The target is the glutathione-dependent formaldehyde-activating protein (GFA) from Alphaproteobacteria.

Target sequence: MTEQLTGGCACGAVRYEADGEIEFSFNCHCRKCQQATGTGHSSAFAVATSQVQFHGEIREYKASSDNGAATYSGFCPTCGSPLTSRTERFPDRIYIHAATLDDPSHFSPAFTVFEEAAQPWDPPMKELEAAPR

Starting nanobody, numbered sequentially along the chain: QVQLVESGGGLVQPRGSLRLSCAASGFDDYLVKASWYRQAPGKEREMVSTIEASGGRTNYSDSVKGRFTISRDNAKNTVYLHMNSLKPEDTAVYYCNAIFLYDDPWGQGTQVTVSS

In silico complex, binder last:
Amino acid sequence: MTEQLTGGCACGAVRYEADGEIEFSFNCHCRKCQQATGTGHSSAFAVATSQVQFHGEIREYKASSDNGAATYSGFCPTCGSPLTSRTERFPDRIYIHAATLDDPSHFSPAFTVFEEAAQPWDPPMKELEAAPR
Amino acid sequence: QVQLVESGGGLVQPRGSLRLSCAASGFDDYLVKASWYRQAPGKEREMVSTIEASGGRTNYSDSVKGRFTISRDNAKNTVYLHMNSLKPEDTAVYYCNAIFLYDDPWGQGTQVTVSS
Repeated sequence: MTEQLTGGCACGAVRYEADGEIEFSFNCHCRKCQQATGTGHSSAFAVATSQVQFHGEIREYKASSDNGAATYSGFCPTCGSPLTSRTERFPDRIYIHAATLDDPSHFSPAFTVFEEAAQPWDPPMKELEAAPR
Repeated sequence: QVQLVESGGGLVQPRGSLRLSCAASGFDDYLVKASWYRQAPGKEREMVSTIEASGGRTNYSDSVKGRFTISRDNAKNTVYLHMNSLKPEDTAVYYCNAIFLYDDPWGQGTQVTVSS
């Protein structure tokens, strides 16, 4: 039986349980992630959408893309905590921000994306390799 | 949209060698992991080998361990499966799969036939 992951927003209005395993974990330094989190990078893990259940309202900000499918940044409308990221292009996978975990030790990032967009005050972790593009 | 194209399959004698290639195009995304699967007639598709894009960690099914080697050429966005000491039970359609950040494409497959 796989250990269940749990987490939520700062105020408790949004909670989740994920029964599946983390597919992968990473840090992203792109500008959209910086703006969505208010930090120098996001830390997120991927789970199958079918393996996670959310309770409470998640509000989403839709980002338009010249590349096609919309992306959605999910957050708690009560406290503002960033929670999720997903794309119309691949609805079977959802990304959850690692800081929402009840036990953050489940998060172990394996790689970095958009390392070239990192701000000088928040350099990528030197132990992580950039994912190839 | 990322597309994967396999090549390098064919007919080979037992104990022979082949190199399969899986070339990716449409580089709008980040590769997380690449894999080779195979499906013999009447059997389910099974994992053969995986390679993580970061760190290059590899994994192999027990049936191919020591005989097959997966590798990646980052400059060419191509993943290879080097198959040595081939056996008739390796006969199958071999599929390339990749896990990208926002896409999990599959190739169309390439036939490998090891004569008996």

All structures and changes in binding described here are computed by a model that scores predicted interfaces, and none is measured.

## Step 1: Valine at position 54

S54V, in the binder's CDR2, ranks higher than the starting design. Serine only grazes the target's A110, F111 and E129 to A131, whereas valine rests against F111, E129 and A131. A branched, nonpolar side chain probably fills this largely hydrophobic patch better than a small polar one. The variant becomes the running best.

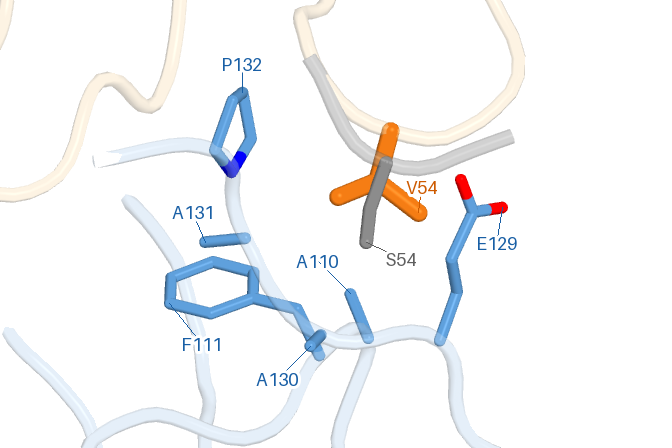
S54V beside the target's F111, E129 and A131, with the old side chain gray, the new one orange and target residues blue. Only one of the repeated predictions is pictured each time, with dashes for its possible hydrogen bonds; the discussion ignores those that don't recur across predictions.

## Step 2: Glycine at position 54

V54G is inferior to the running best by the score. Without a side chain, the position loses its packing and merely brushes the target's A110 and E129. The binder's I99 gains contact with the target's F24, but this apparently cannot make up for the vacated space. V54 stays.

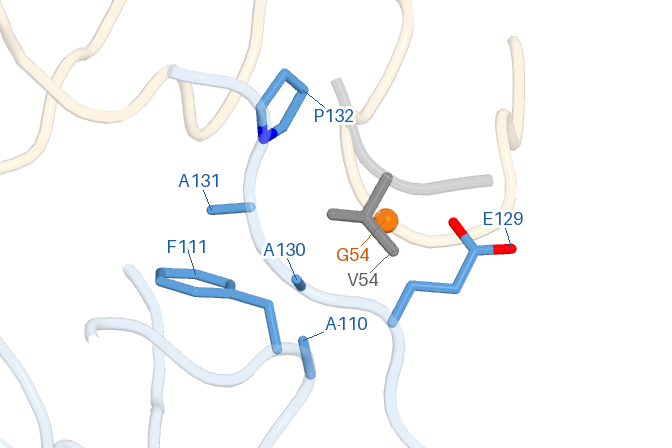
V54G near the target's A110, F111, E129 and A131.

## Step 3: Tyrosine at position 31

L31Y, in CDR1, leaves the ranking about level. Both residues hydrogen-bond to the target's P132, backbone to backbone, which needs no particular side chain. Tyrosine also leans on P132 and the binder's I99 reaches the target's F24, but the binder's framework residue R72 loses its own contact with P132. The gains and the loss may cancel, and L31 is retained.

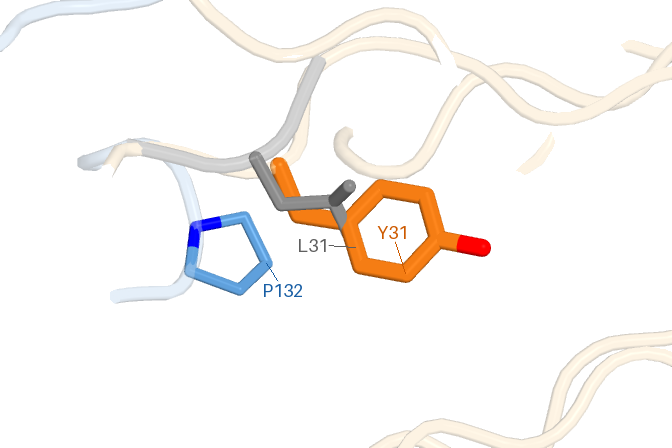
L31Y next to the target's P132.

## Step 4: Positions 30 and 31

With Y30G/L31N, the design ranks far lower. In the running best, the binder's Y30 lies against the target's V113, F114, A131 and R133 and hydrogen-bonds to R133 and the backbone of F114. The variant cannot be placed reliably, so its contacts are unknown. Removing the ring is a plausible cause, although L31N may contribute, and neither swap is kept.

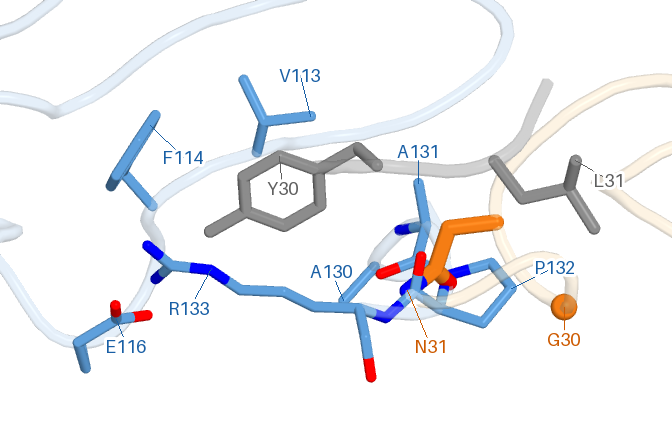
Y30G/L31N laid onto the earlier design's pose, near the target's V113, F114, P132 and R133.

## Step 5: Threonine at position 30

Y30T ranks lower than the running best. Threonine still meets the target's V113 and A131, but loses the packing and hydrogen bonds with F114 and R133. It has a hydroxyl, as tyrosine does, yet seems too short to deliver it to the same partners. Y30 stays.

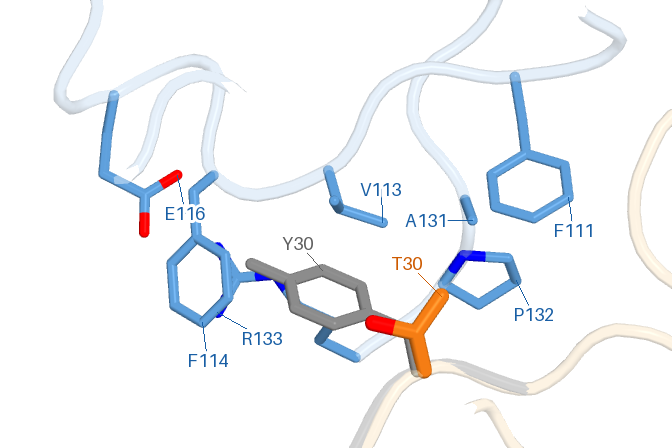
Y30T among the target's V113, F114, A131 and R133.

## Step 6: Histidine at position 30

By the score, Y30H is inferior. Histidine keeps a flat ring against the target's V113, F114, A131 and R133, but the hydrogen bonds that tyrosine makes are gone. This suggests that a ring alone is not enough, and that tyrosine's size and hydroxyl both help. The running best is unchanged.

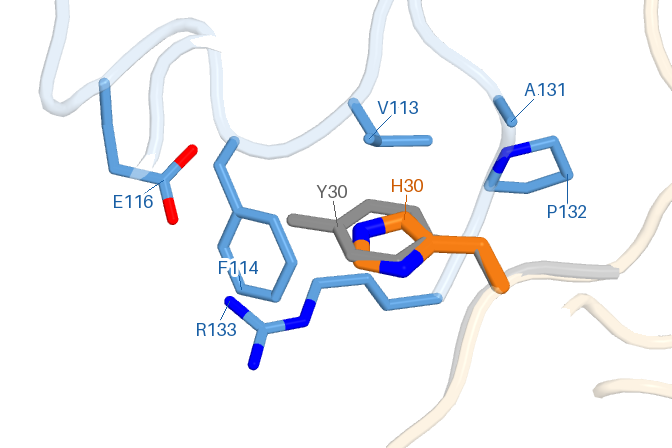
Y30H with the target's V113, F114, A131 and R133.

## Step 7: Glycine at position 103

D103G, in CDR3, is superior by the score and becomes the running best, with V54 carried along. Aspartate has no consistent contact with the target, and glycine only skims the target's F90 and R93.

The larger changes lie elsewhere. The target's R89 gains a hydrogen bond from the backbone of the binder's D28 and a salt bridge with D29. The binder's I99 settles against the target's F24, while L101 loses its packing with the target's Y95. Glycine permits backbone angles that are difficult for other residues, so it may let the loops seat more favorably.

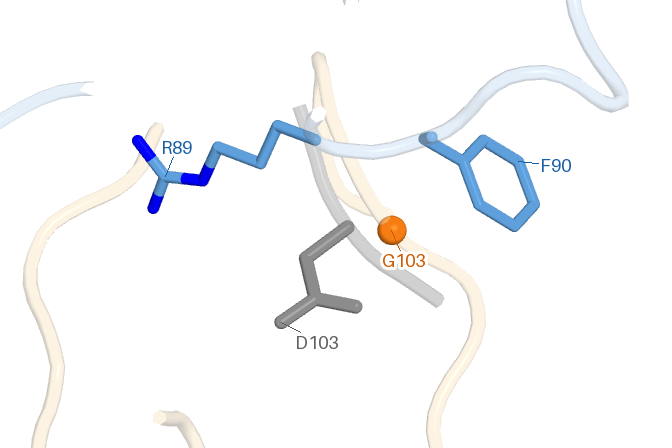
D103G near the target's R89 and F90.

## Step 8: Positions 30 and 102

Y30K/Y102P ranks far below the running best. Lysine replaces the ring at binder position 30, and proline replaces a CDR3 tyrosine that lies against the target's T87, R89 and Y95. The model finds no dependable arrangement for the complex. Either lost ring, or proline's constraint on the backbone, could be responsible, and both swaps are dropped.

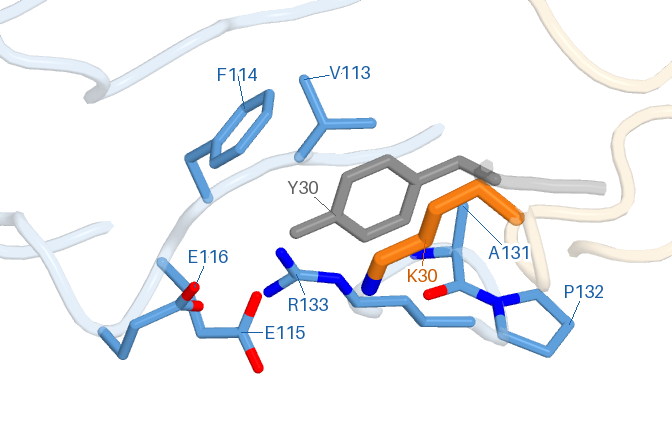
Y30K laid onto the earlier design's pose, among the target's V113, F114, E115, E116 and R133.

## Step 9: Positions 29 and 99

D29Y/I99Y is far inferior by the score. In the running best, the binder's D29 forms a salt bridge with the target's R89, and I99 touches the target's F24. Tyrosine removes the charge at one site and adds bulk at both. With the variant's placement uncertain, the contacts cannot show which change matters, and the running best stands.

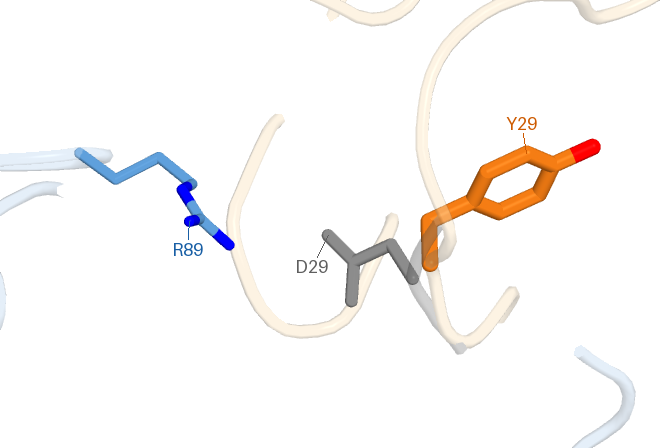
D29Y beside the target's R89.

## Step 10: Tryptophan at position 52

The CDR2 swap E52W ranks lower. Glutamate has no lasting target contact, and tryptophan, for all its size, only brushes the target's E23 and F24. The binder's L101 regains packing with the target's Y95 but loses a backbone hydrogen bond to R93, while the binder's D28 and D29 lose their links to R89. The large ring seems to disturb the fit without finding a pocket, and E52 stays.

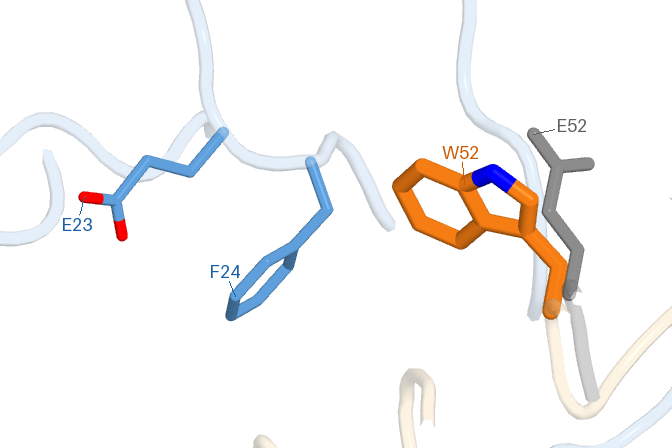
E52W near the target's E23 and F24.

## Step 11: Alanine at 100, tyrosine at 104

The CDR3 pair F100A/D104Y is inferior by the score. Alanine preserves the backbone hydrogen bond from position 100 to the target's R93. At 104, aspartate touches the target's F90 and forms a salt bridge with R93, whereas tyrosine lies against both and hydrogen-bonds to the target's E23 and R93. These richer contacts do not explain the decline, and the two swaps cannot be judged separately. Neither is kept.

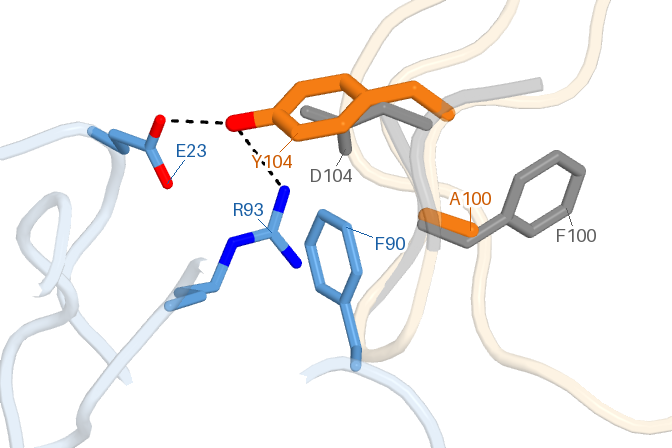
F100A/D104Y with the target's E23, F90 and R93.

## Step 12: Arginine at position 30

Y30R ranks far lower than the running best. Arginine keeps contact with the target's V113, A131 and R133, forms salt bridges with E115 and E116, and hydrogen-bonds to the backbone of A131. However, it abandons F114 and brings a positive charge close to R133. The binder's D28, D29 and Y102 also lose their contacts with the target's R89. The new salt bridges appear to be a poor exchange for tyrosine's fit, and Y30 remains.

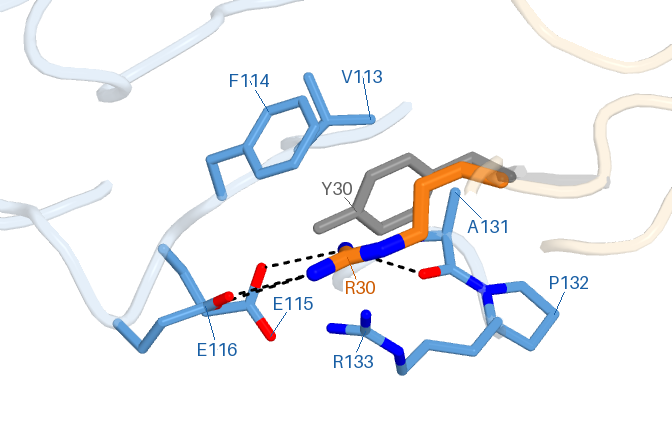
Y30R among the target's F114, E115, E116 and R133.

## Step 13: Positions 30 and 100

By the score, Y30E/F100K is far inferior. Glutamate forms a salt bridge with the target's R133 and touches V113 and A131, but loses F114. Lysine at 100 keeps the backbone hydrogen bond to the target's R93.

Around them the interface shifts. The binder's F27 moves from the target's R133 to N67, and the binder's D28 and R72 reach R133. Backbone hydrogen bonds from the binder's D28 to R89 and from L101 to R93 disappear. Pairing charges with R133 does not rescue this variant, though either swap could drive the decline. Both are discarded.

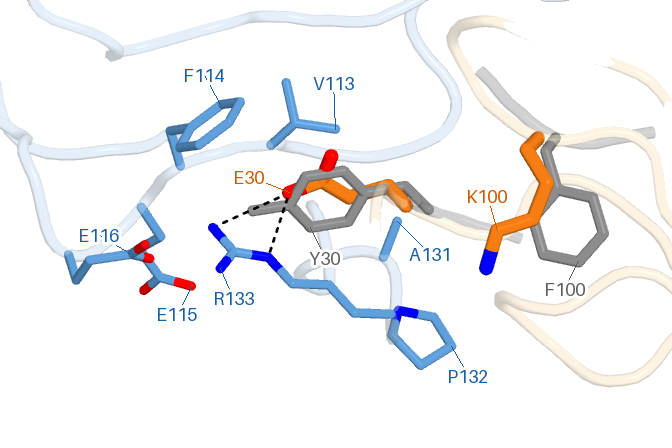
Y30E/F100K, shown with the target's V113, F114, A131 and R133.

## Step 14: Glutamate at position 54

V54E places the design far lower in the ranking. Glutamate rests on the target's A110, giving up valine's packing with F111, E129 and A131. The binder's L101 regains the target's Y95, but the backbone hydrogen bonds from D28 to the target's R89 and from L101 to R93 are lost. A carboxylate probably suits this nonpolar patch poorly, especially near the acidic E129. V54 is retained.

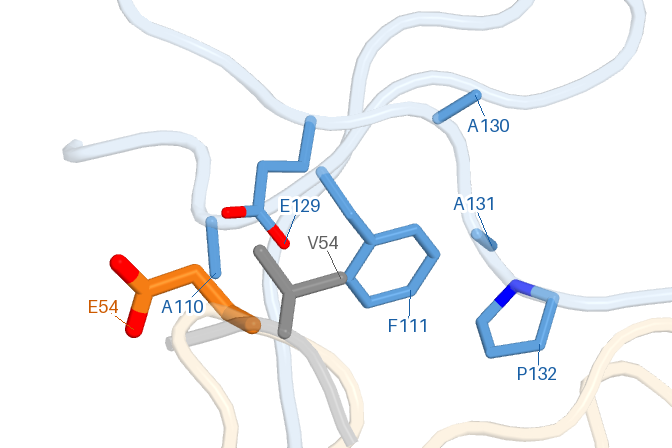
V54E near the target's A110, F111, E129 and A131.

## Step 15: Aspartate at position 30

Y30D ranks far lower, and the model cannot settle on a trustworthy placement. Aspartate is short and charged, so it is unlikely to reproduce tyrosine's cover of the target's V113, F114, A131 and R133. As a lone swap, it shows that a change at this position is enough to unsettle the predicted complex. The running best keeps Y30.

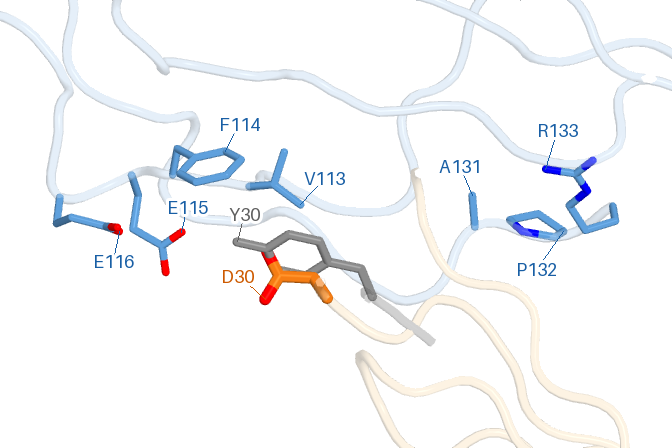
Y30D with the target's V113, F114, A131 and R133.

## Step 16: Lysine at position 54

V54K is far inferior to the running best by the score. Lysine touches the target's A110 and hydrogen-bonds to its backbone, but loses valine's contacts and forms no salt bridge with E129. The binder's L101 regains the target's Y95, while F27 parts from the target's R133 and D28 from R89. Since both charges fare badly here, the site seems to prefer a compact, nonpolar group. V54 stays.

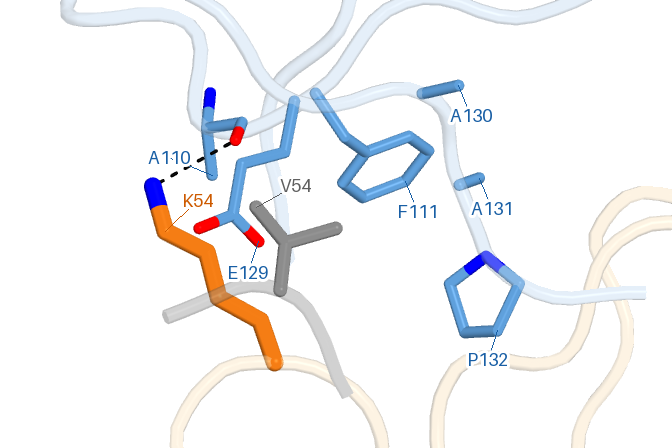
V54K beside the target's A110, F111 and E129.

## Step 17: Leucine at 100, serine at 104

F100L/D104S ranks higher and becomes the running best. Leucine maintains the backbone hydrogen bond to the target's R93. Serine still touches the target's F90 but gives up aspartate's salt bridge with R93, and the binder's D29 loses its salt bridge with the target's R89. The contacts do not account for the gain, and neither swap can be credited alone. They do suggest that these salt bridges are dispensable in this design.

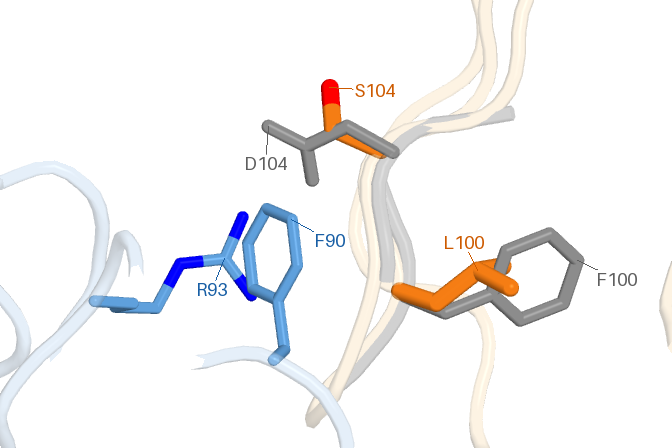
F100L/D104S with the target's F90 and R93.

## The resulting design

The best design overall carries S54V/F100L/D103G/D104S. It ranks far higher than the start, and its interface is predicted with confidence.

Its sequence is: QVQLVESGGGLVQPRGSLRLSCAASGFDDYLVKASWYRQAPGKEREMVSTIEAVGGRTNYSDSVKGRFTISRDNAKNTVYLHMNSLKPEDTAVYYCNAILLYGSPWGQGTQVTVSS

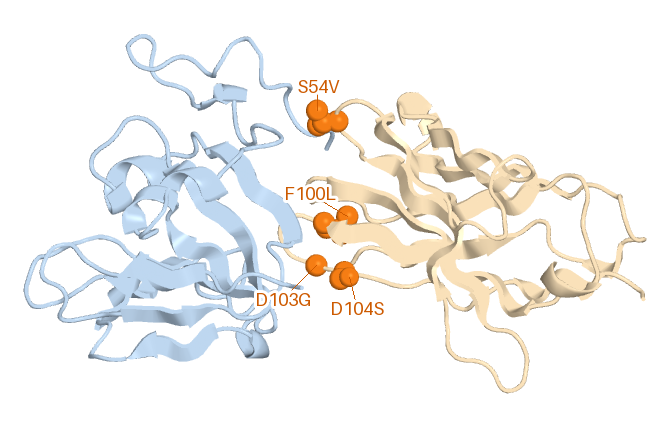
The whole final complex, with the target pale blue, the binder pale orange and the side chains that differ from the start as orange spheres.

## What the target wants

The predictions favor tyrosine at binder position 30, spread across the target's V113, F114, A131 and R133 and hydrogen-bonded to the backbone of F114. Every replacement tried alone ranks lower, and the charged ones far lower. At position 54 they favor a compact hydrophobic side chain, here valine, against the target's F111, E129 and A131.

In CDR3, the predictions favor glycine at 103, and leucine at 100 paired with serine at 104. The backbones of 100, 101 and 103 hydrogen-bond to the target's R93. The binder's V32, I99 and L101 supply nonpolar contacts around the target's F24, and Y102 lies against the target's T87 and Y95, though none of these is tested alone. Position 31 binds the target's P132 through its backbone and accepts leucine or tyrosine.

The changes to avoid are charge or lost bulk at 30 and 54, and tryptophan at 52. Extra salt bridges are no sure route to stronger predicted binding, which appears to depend more on close side-chain fit and backbone hydrogen bonds.